The target was sarcosine oxidase subunit gamma from Rhodobacterales.

Target sequence: MTLTARPALSGLPKRHGAMTLDLVAPGPLTTIAPYAGKVEAVSQTLEKAHGLVLPATGTLTTSRSTSLQWFGRDMWLLSGVTPGAGLSAHAALTDQSDGWAVFDLTGPDGAAVMARLTPVDLRLSACPVGTAIRTEAEHMMVAITRTAPDNLRIIGFRSMAKSLAHAIETAMERVAAG

Starting minibinder: GPREELIQALKKLNQKLWGLEEELIYYIAKNPGHKNTPEAKEMHKQVKKLEKEAHDLTIELENQ

Computed backbone of the complex, before any changes:
Amino acid sequence: MTLTARPALSGLPKRHGAMTLDLVAPGPLTTIAPYAGKVEAVSQTLEKAHGLVLPATGTLTTSRSTSLQWFGRDMWLLSGVTPGAGLSAHAALTDQSDGWAVFDLTGPDGAAVMARLTPVDLRLSACPVGTAIRTEAEHMMVAITRTAPDNLRIIGFRSMAKSLAHAIETAMERVAAG
Amino acid sequence: GPREELIQALKKLNQKLWGLEEELIYYIAKNPGHKNTPEAKEMHKQVKKLEKEAHDLTIELENQ
């Protein structure tokens, strides 16, 4: 069961100092787990259908509004497009479109903001563009990608979206004040 | 307080749901024939049960 789509979390986008938090409408979200021996076939099928190959562990690739990110051991997340019809022959697929909320944290201080919430070093030197991470933020499970030098994309449970946004906003306020 | 208790319960429930959803997808990934087994059907039922519980808790939290 999914939450009925009421308006996005009220009060977004929010800006504190040079940082902005906004809710993203990512389109379809599909978890991809290749069958044994089918990783290359999955990668080839994705390339043909969407122009993206499976990225290496801990990385993401993007083409226009479509992205493909490492999402766990032998698991990837496809965002922004419904998977091409041939993919199901090679991989177990799970539609996650109603289970997740996606945020963009934009500005020069994203690592400082998230340092209060996650154990992972998100500074650009440790987390270059194209990095994909699974971790916790304020004890809530998240996936984080570095999509640009000044942008961190954060994916969490839709049912926790208000709590996650509040935690990030509080951290943004603290960074802006100090 | 009651609100914080609901938030903690929902966090734990969502972690359990995430884990079960991953377990199911890996079970099917091992062998596509697993998709229609009694084991997979039972896991689907448990996922649906947890989804409903998470929905109900989310509604209760919104009514706080």

All structures and binding effects here were computed predictions, and experiments might show otherwise.

Next to the starting design, which served as the baseline, the variant with tyrosine in place of Trp18, aspartate in place of Glu21 and glycine in place of His34 was predicted to bind far worse. No reliable complex emerged. Trp18, on binder helix 1, had rested against target Trp100, Arg134, Met141 and Phe157, whereas Glu21 only grazed target Gln96 and loop residue His34 had no regular partner. Losing the large indole ring was therefore the likeliest cause.

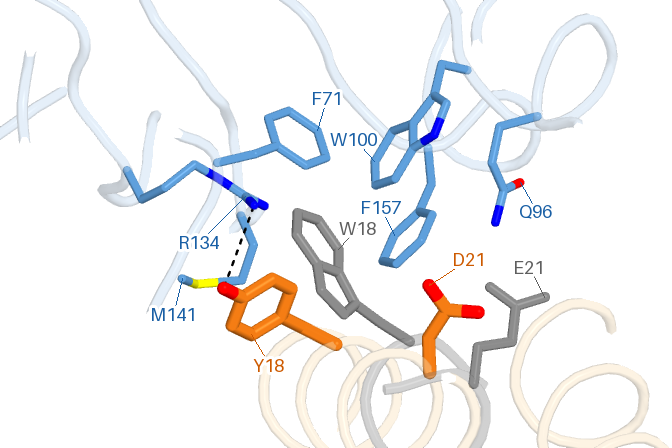
Tyrosine in place of Trp18 and aspartate in place of Glu21 (old side chains gray, new orange), with target residues including Gln96, Trp100 and Phe157 in blue. Each close-up shows one of several predicted models, with close polar atoms joined by dashes; a bond that most other predictions lack is treated as absent in the text.

With methionine in place of Gln15, phenylalanine in place of Trp18 and glutamate in place of Gly19, computed affinity declined relative to the baseline. Met15 settled against target Met141, but the smaller Phe18 no longer reached that residue, and Glu19 found no partner. Binder Glu22 also lost its salt bridge to target Arg134, and binder Ile25 left target Ala33 and Ala92, suggesting a looser fit along helix 1.

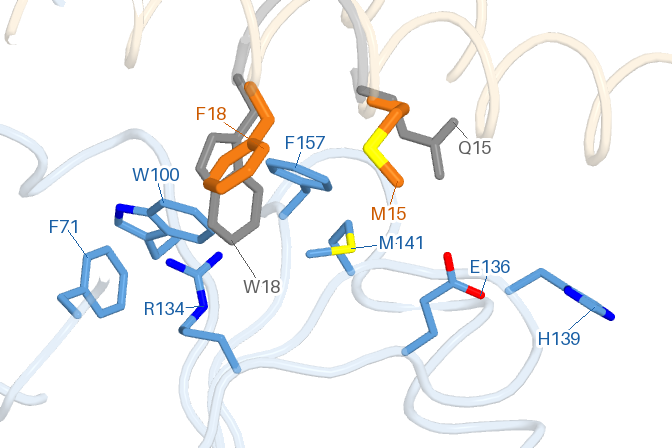
Phenylalanine in place of Trp18 and methionine in place of Gln15, with target Trp100, Met141 and Phe157.

With isoleucine in place of Lys11, lysine in place of Glu42 and aspartate in place of Asn63, predicted binding was better. Ile11 kept the contacts with target Met140 and Met160 and added His139. On helix 2, Lys42 stayed out of the interface, while Asp63 and its neighbor Glu62 both formed new salt bridges with target Arg6. Either the packing or the charge pairing could have helped. This variant became the baseline.

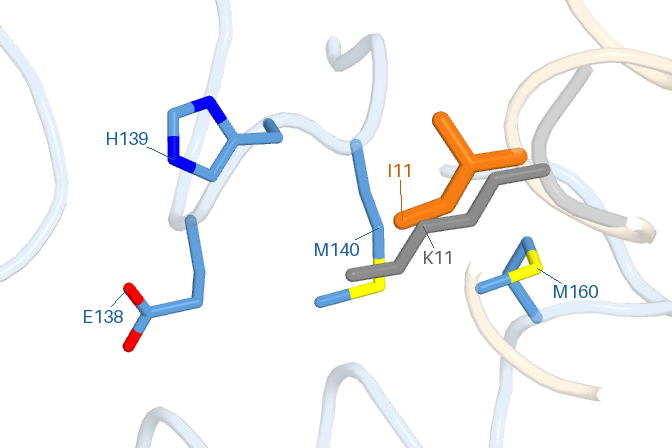
Isoleucine in place of Lys11, with target His139, Met140 and Met160.

In the variant with proline in place of Leu10, glutamate in place of Asn14 and tyrosine in place of Glu21, the binder's modelled hold was weaker. Positions 10 and 14 both lost target Ser159, although Glu14 hydrogen-bonded to the target's Met141 backbone. Tyr21 traded a hydrogen bond to target Gln96 for packing against Gln96 and Phe157. Proline, which lacks the backbone hydrogen a helix needs, may have outweighed the new contacts.

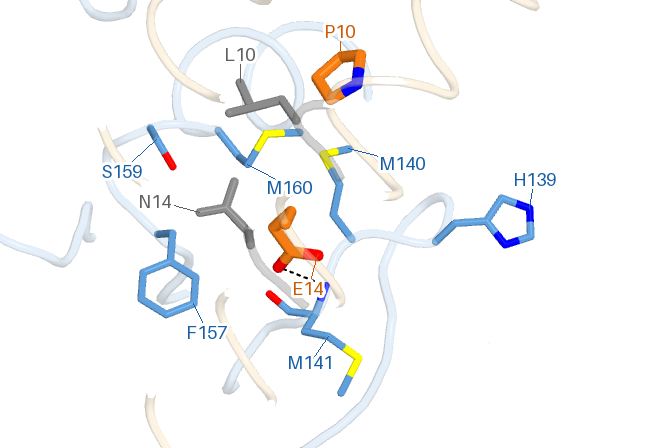
Glutamate in place of Asn14 and proline in place of Leu10, with target Met141, Ser159 and Met160.

Arginine in place of Lys48 had essentially no predicted effect on binding. The helix 2 lysine had no consistent partner, and arginine kept its charge while merely brushing target Met1. The substitution was not kept.

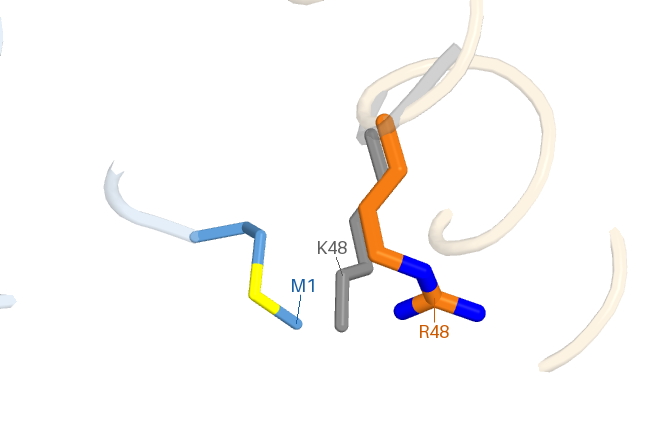
Arginine in place of Lys48, with target Met1.

In terms of predicted binding, tyrosines in place of Asn14 and Glu62 were a large step backward, and the binder could not be placed with confidence. Asn14 had touched target Phe157 and hydrogen-bonded to Ser159, while Glu62 had paired with target Arg6. Crowding at position 14 and the lost charge at 62 were both plausible causes.

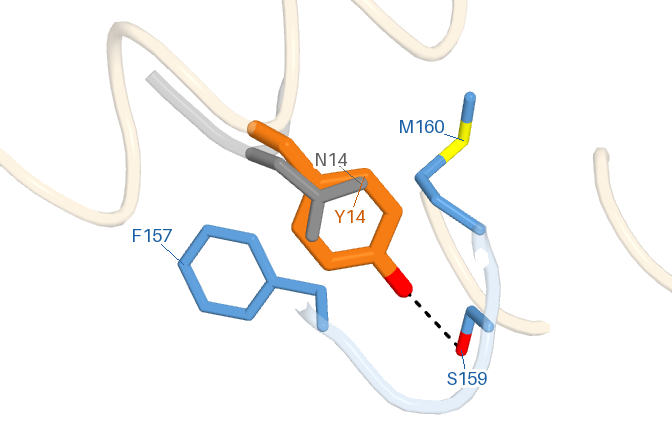
Tyrosine in place of Asn14, with target Phe157, Ser159 and Met160.

Next to the baseline, the variant with methionine in place of Ala29 and tyrosine in place of Asp63 was predicted to bind far worse, with no dependable binding mode. Ala29, late in helix 1, had sat against target Ala33, perhaps with little room for a longer side chain. Tyrosine also could not reproduce Asp63's salt bridge to target Arg6.

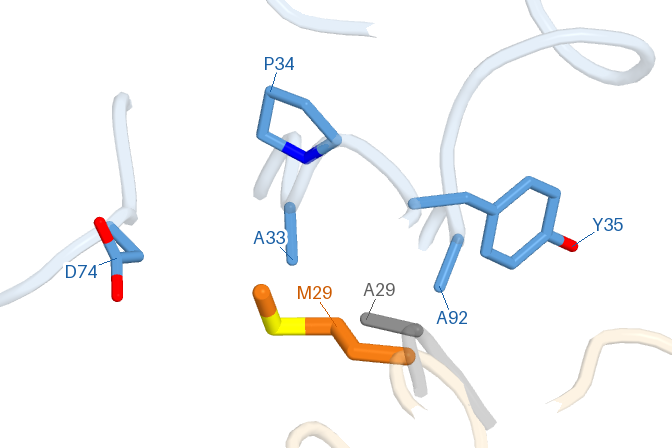
Methionine in place of Ala29, with target Ala33, Pro34 and Tyr35.

With histidine in place of Ile11 and aspartate in place of Glu22, affinity fell sharply in silico, leaving the complex uncertain. Histidine was more polar than the isoleucine that had lain against target His139, Met140 and Met160. Aspartate kept Glu22's charge but may have been too short to reach its target partners, Arg134 and Met75.

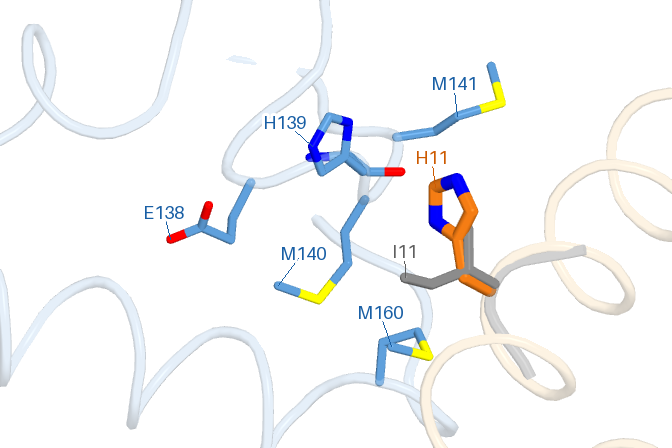
Histidine in place of Ile11, laid onto the earlier design's pose, with target His139, Met140 and Met160.

With isoleucine in place of Leu10, phenylalanine in place of Ile25 and tyrosine in place of Glu62, modelled binding was worse. The binder sat differently, and position 10 left target Ser159 and Met160. Phe25 kept target Thr31 but exchanged Ala33 and Ala92 for Phe71, Met75, Gln96 and Trp100. Tyr62 met target Pro7 and hydrogen-bonded to His166 instead of pairing with Arg6. The new aromatic contacts apparently did not repay the losses.

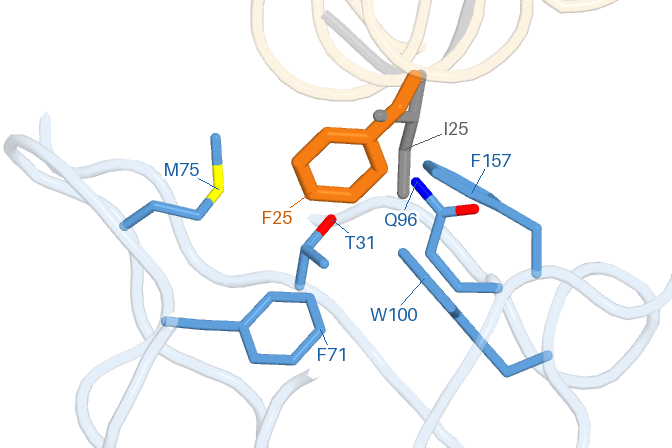
Phenylalanine in place of Ile25, with the old binder laid onto the new pose beside target Thr31, Phe71 and Trp100.

In the variant with valine in place of Trp18 and aspartate in place of Glu22, the predicted hold was much weaker. Trp18 had spanned target Phe71, Met75, Trp100, Arg134, Met141 and Phe157; valine reached only Phe157. Asp22 lost the salt bridge to target Arg134 and scarcely met Met75. Both side chains seemed too short.

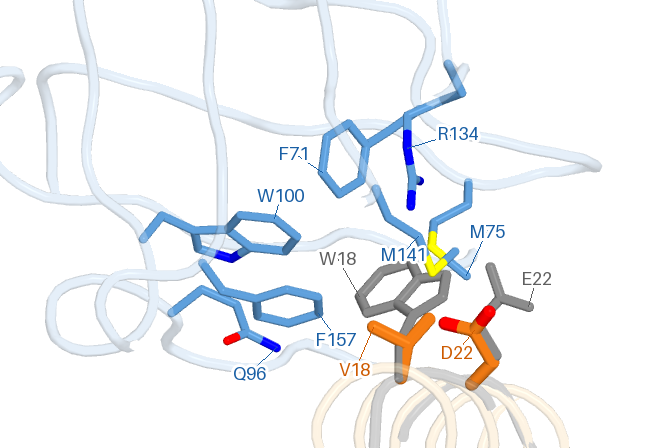
Valine in place of Trp18 and aspartate in place of Glu22, with target Met75, Arg134 and Phe157.

Asparagines in place of Tyr26 and Ile28 were strongly unfavorable for computed binding and gave no trustworthy complex. On helix 1, Tyr26 had leaned on target Arg73 and hydrogen-bonded to its backbone, and Ile28 had covered target Ala92. Small, polar asparagine probably offered neither the reach nor the nonpolar surface.

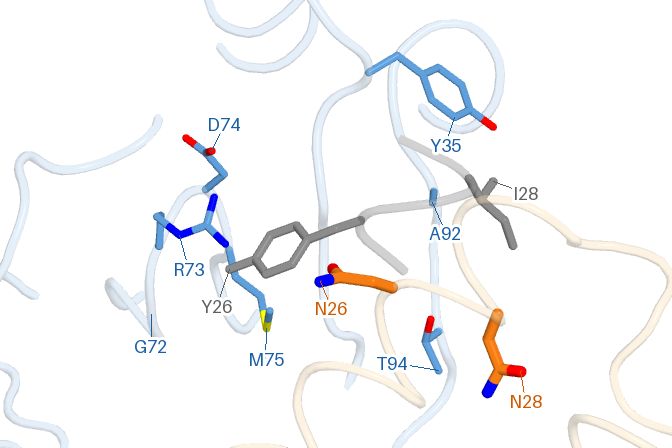
Asparagines in place of Tyr26 and Ile28, with target Arg73 and Ala92.

For predicted binding, proline in place of Leu10, now alone, was a large step backward. Leucine had contacted target Ser159 and Met160; with proline, the binder had no clear placement, consistent with a disturbed helix 1. The earlier proline variant had suffered less, so its Glu14 or Tyr21 may have partly compensated.

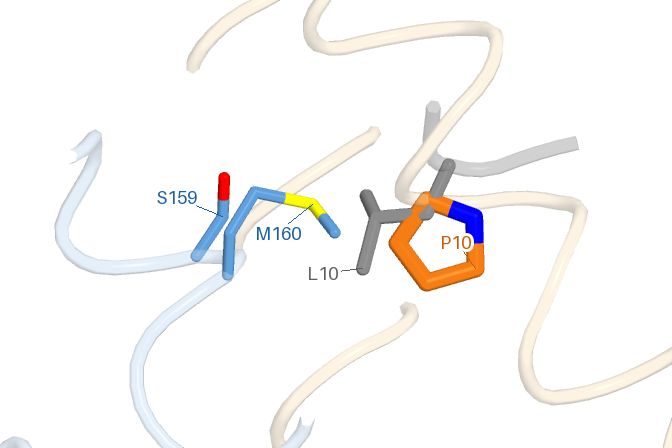
Proline in place of Leu10, with target Ser159 and Met160.

Next to the baseline, the variant with lysine in place of Ile11 and threonine in place of Asn14 was predicted to bind better. The restored Lys11 lay along target Met140 and Met160 and hydrogen-bonded to the Glu138 backbone. Thr14 gave up the hydrogen bond to target Ser159 but touched Met160 as well as Phe157, a nonpolar patch that may have suited its methyl group. Binder Leu17 and Trp18 gained contacts with target Phe157 and Val142, respectively. Both substitutions entered the baseline, their separate contributions unknown.

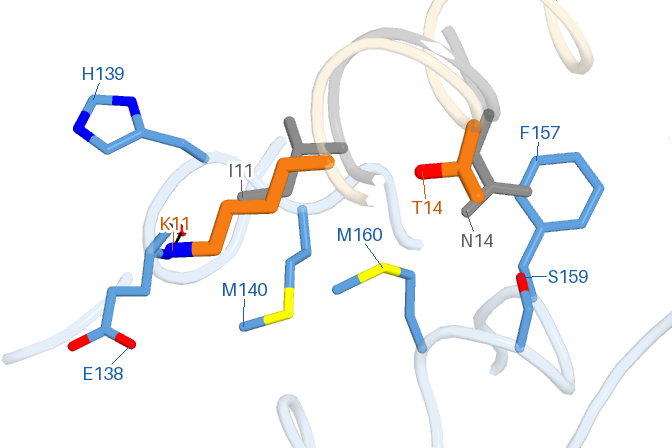
Lysine in place of Ile11 and threonine in place of Asn14, with target Glu138, Phe157 and Met160.

With phenylalanine in place of Trp18 and arginines in place of Lys48 and Lys52, computed affinity dropped far below the baseline. Neither helix 2 position engaged the target before or after. The binder shifted, and position 18 lost target Phe71, Arg134 and Val142 while gaining Trp100. Binder Gln15 lost its hydrogen bond to the target's His139 backbone and its contact with Met141, and binder Leu17 left target Phe157.

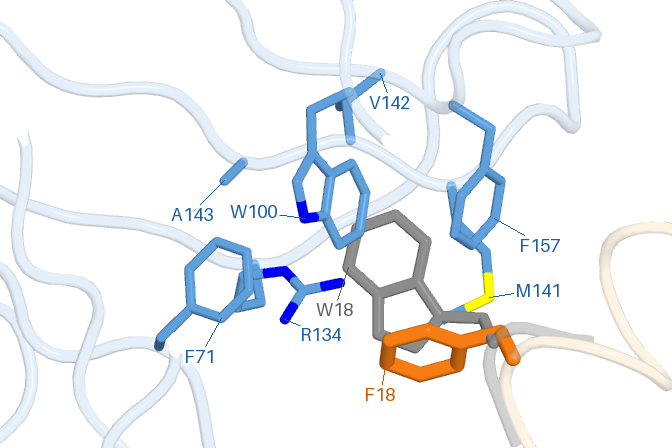
Phenylalanine in place of Trp18, with target Phe71, Arg134 and Val142.

With phenylalanine in place of Trp18 as the only substitution, predicted binding was again far worse. The same contacts disappeared at binder positions 15, 17 and 18, so the arginines were not needed for the loss. Aromatic character alone seemed insufficient: tryptophan's broader ring probably filled the site and helped seat its neighbors.

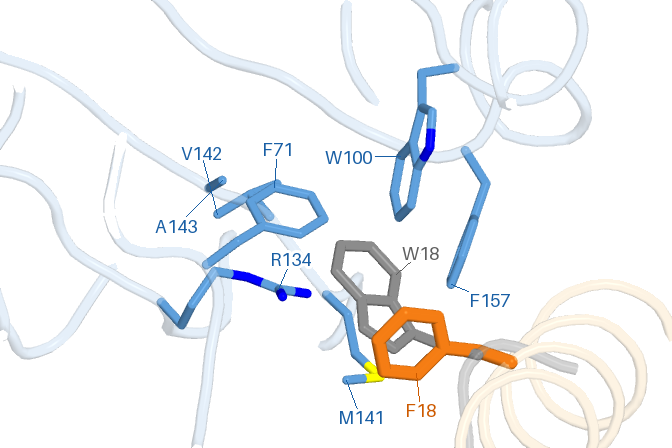
Phenylalanine in place of Trp18, with target Trp100, Met141 and Phe157.

In the variant with isoleucine in place of Lys11, methionine in place of Gln15 and arginine in place of Lys48, the modelled hold was weaker. Ile11 and Met15 could not make their predecessors' hydrogen bonds to the target backbone at Glu138 and His139, a plausible cause. Packing against target Met160 and Met141 also diminished, and Arg48 found no partner. This cast doubt on isoleucine's part in the earlier gain.

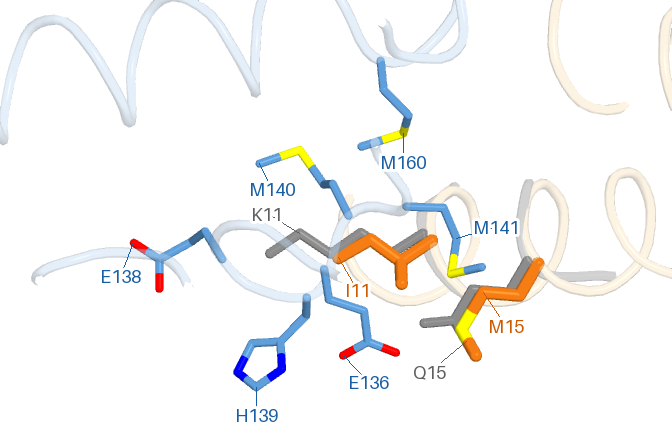
Isoleucine in place of Lys11 and methionine in place of Gln15, with target Glu138, His139 and Met141.

Glutamate in place of Pro38 was strongly favorable for predicted binding. Neither residue made steady contact with the target, so direct contacts did not explain it; removing proline may have altered how helix 2 was set. The binder shifted, and Leu10 left target Ser159 and Met160. Binder Lys11 moved its hydrogen bond from target Glu138 to Ser163, and binder Gln15 bonded to the target's Met141 backbone and met Phe157. The substitution was kept.

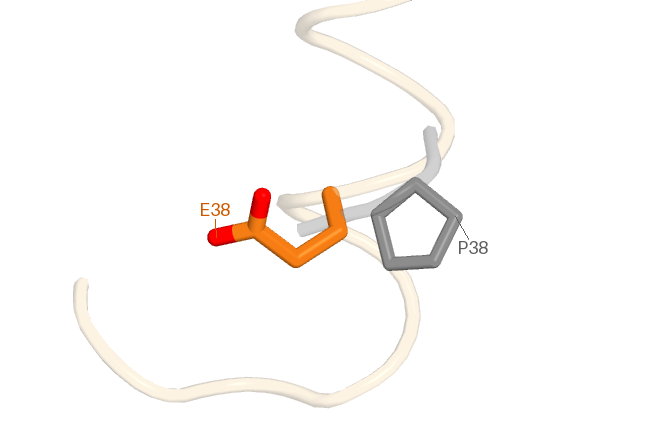
Glutamate in place of Pro38, with the old binder laid onto the new pose and no target residue near enough to draw.

This variant was the best overall, with a confidently modelled interface and far better predicted binding than the start. It carried threonine in place of Asn14, glutamate in place of Pro38, lysine in place of Glu42 and aspartate in place of Asn63.

Final sequence: GPREELIQALKKLTQKLWGLEEELIYYIAKNPGHKNTEEAKKMHKQVKKLEKEAHDLTIELEDQ

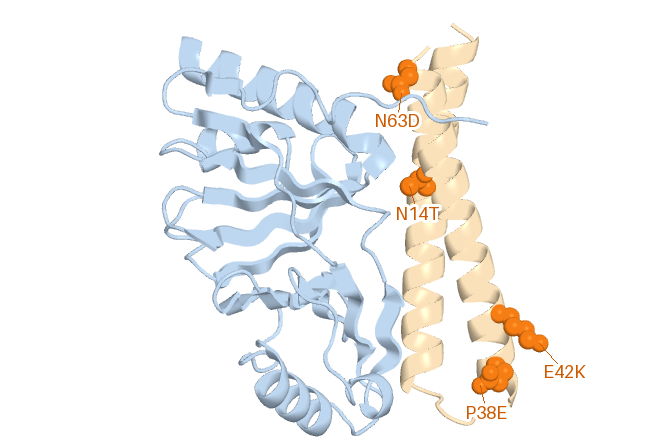
The final complex, with the target pale blue, the binder pale orange and side chains that differ from the start as orange spheres.

The predictions favored a helix 1 anchored by tryptophan at position 18, finally set among target Phe71, Met75, Gln96, Trp100 and Phe157. Around it, mostly on evidence from combined substitutions, they favored long hydrogen-bond donors at 11 and 15, compact threonine at 14, and glutamate at 22 to reach target Arg134. Farther along, they preferred isoleucine at 25, tyrosine at 26 and small alanine at 29. Binder Glu23 and Lys30 added salt bridges to target Arg73 and Asp74 but were never varied.

On helix 2, the predictions favored glutamate over proline at 38 and acidic residues at 62 and 63 facing target Arg6. Binder His55, Asp56, Thr58 and Ile59, also unvaried, covered the target from Phe157 to Ser159. Changes to avoid in these models were, most clearly, a smaller residue at 18 or proline at 10 and, less certainly, shorter side chains at 22, 26 and 28, bulky ones at 14, 25 and 29, or tyrosine at 62 or 63.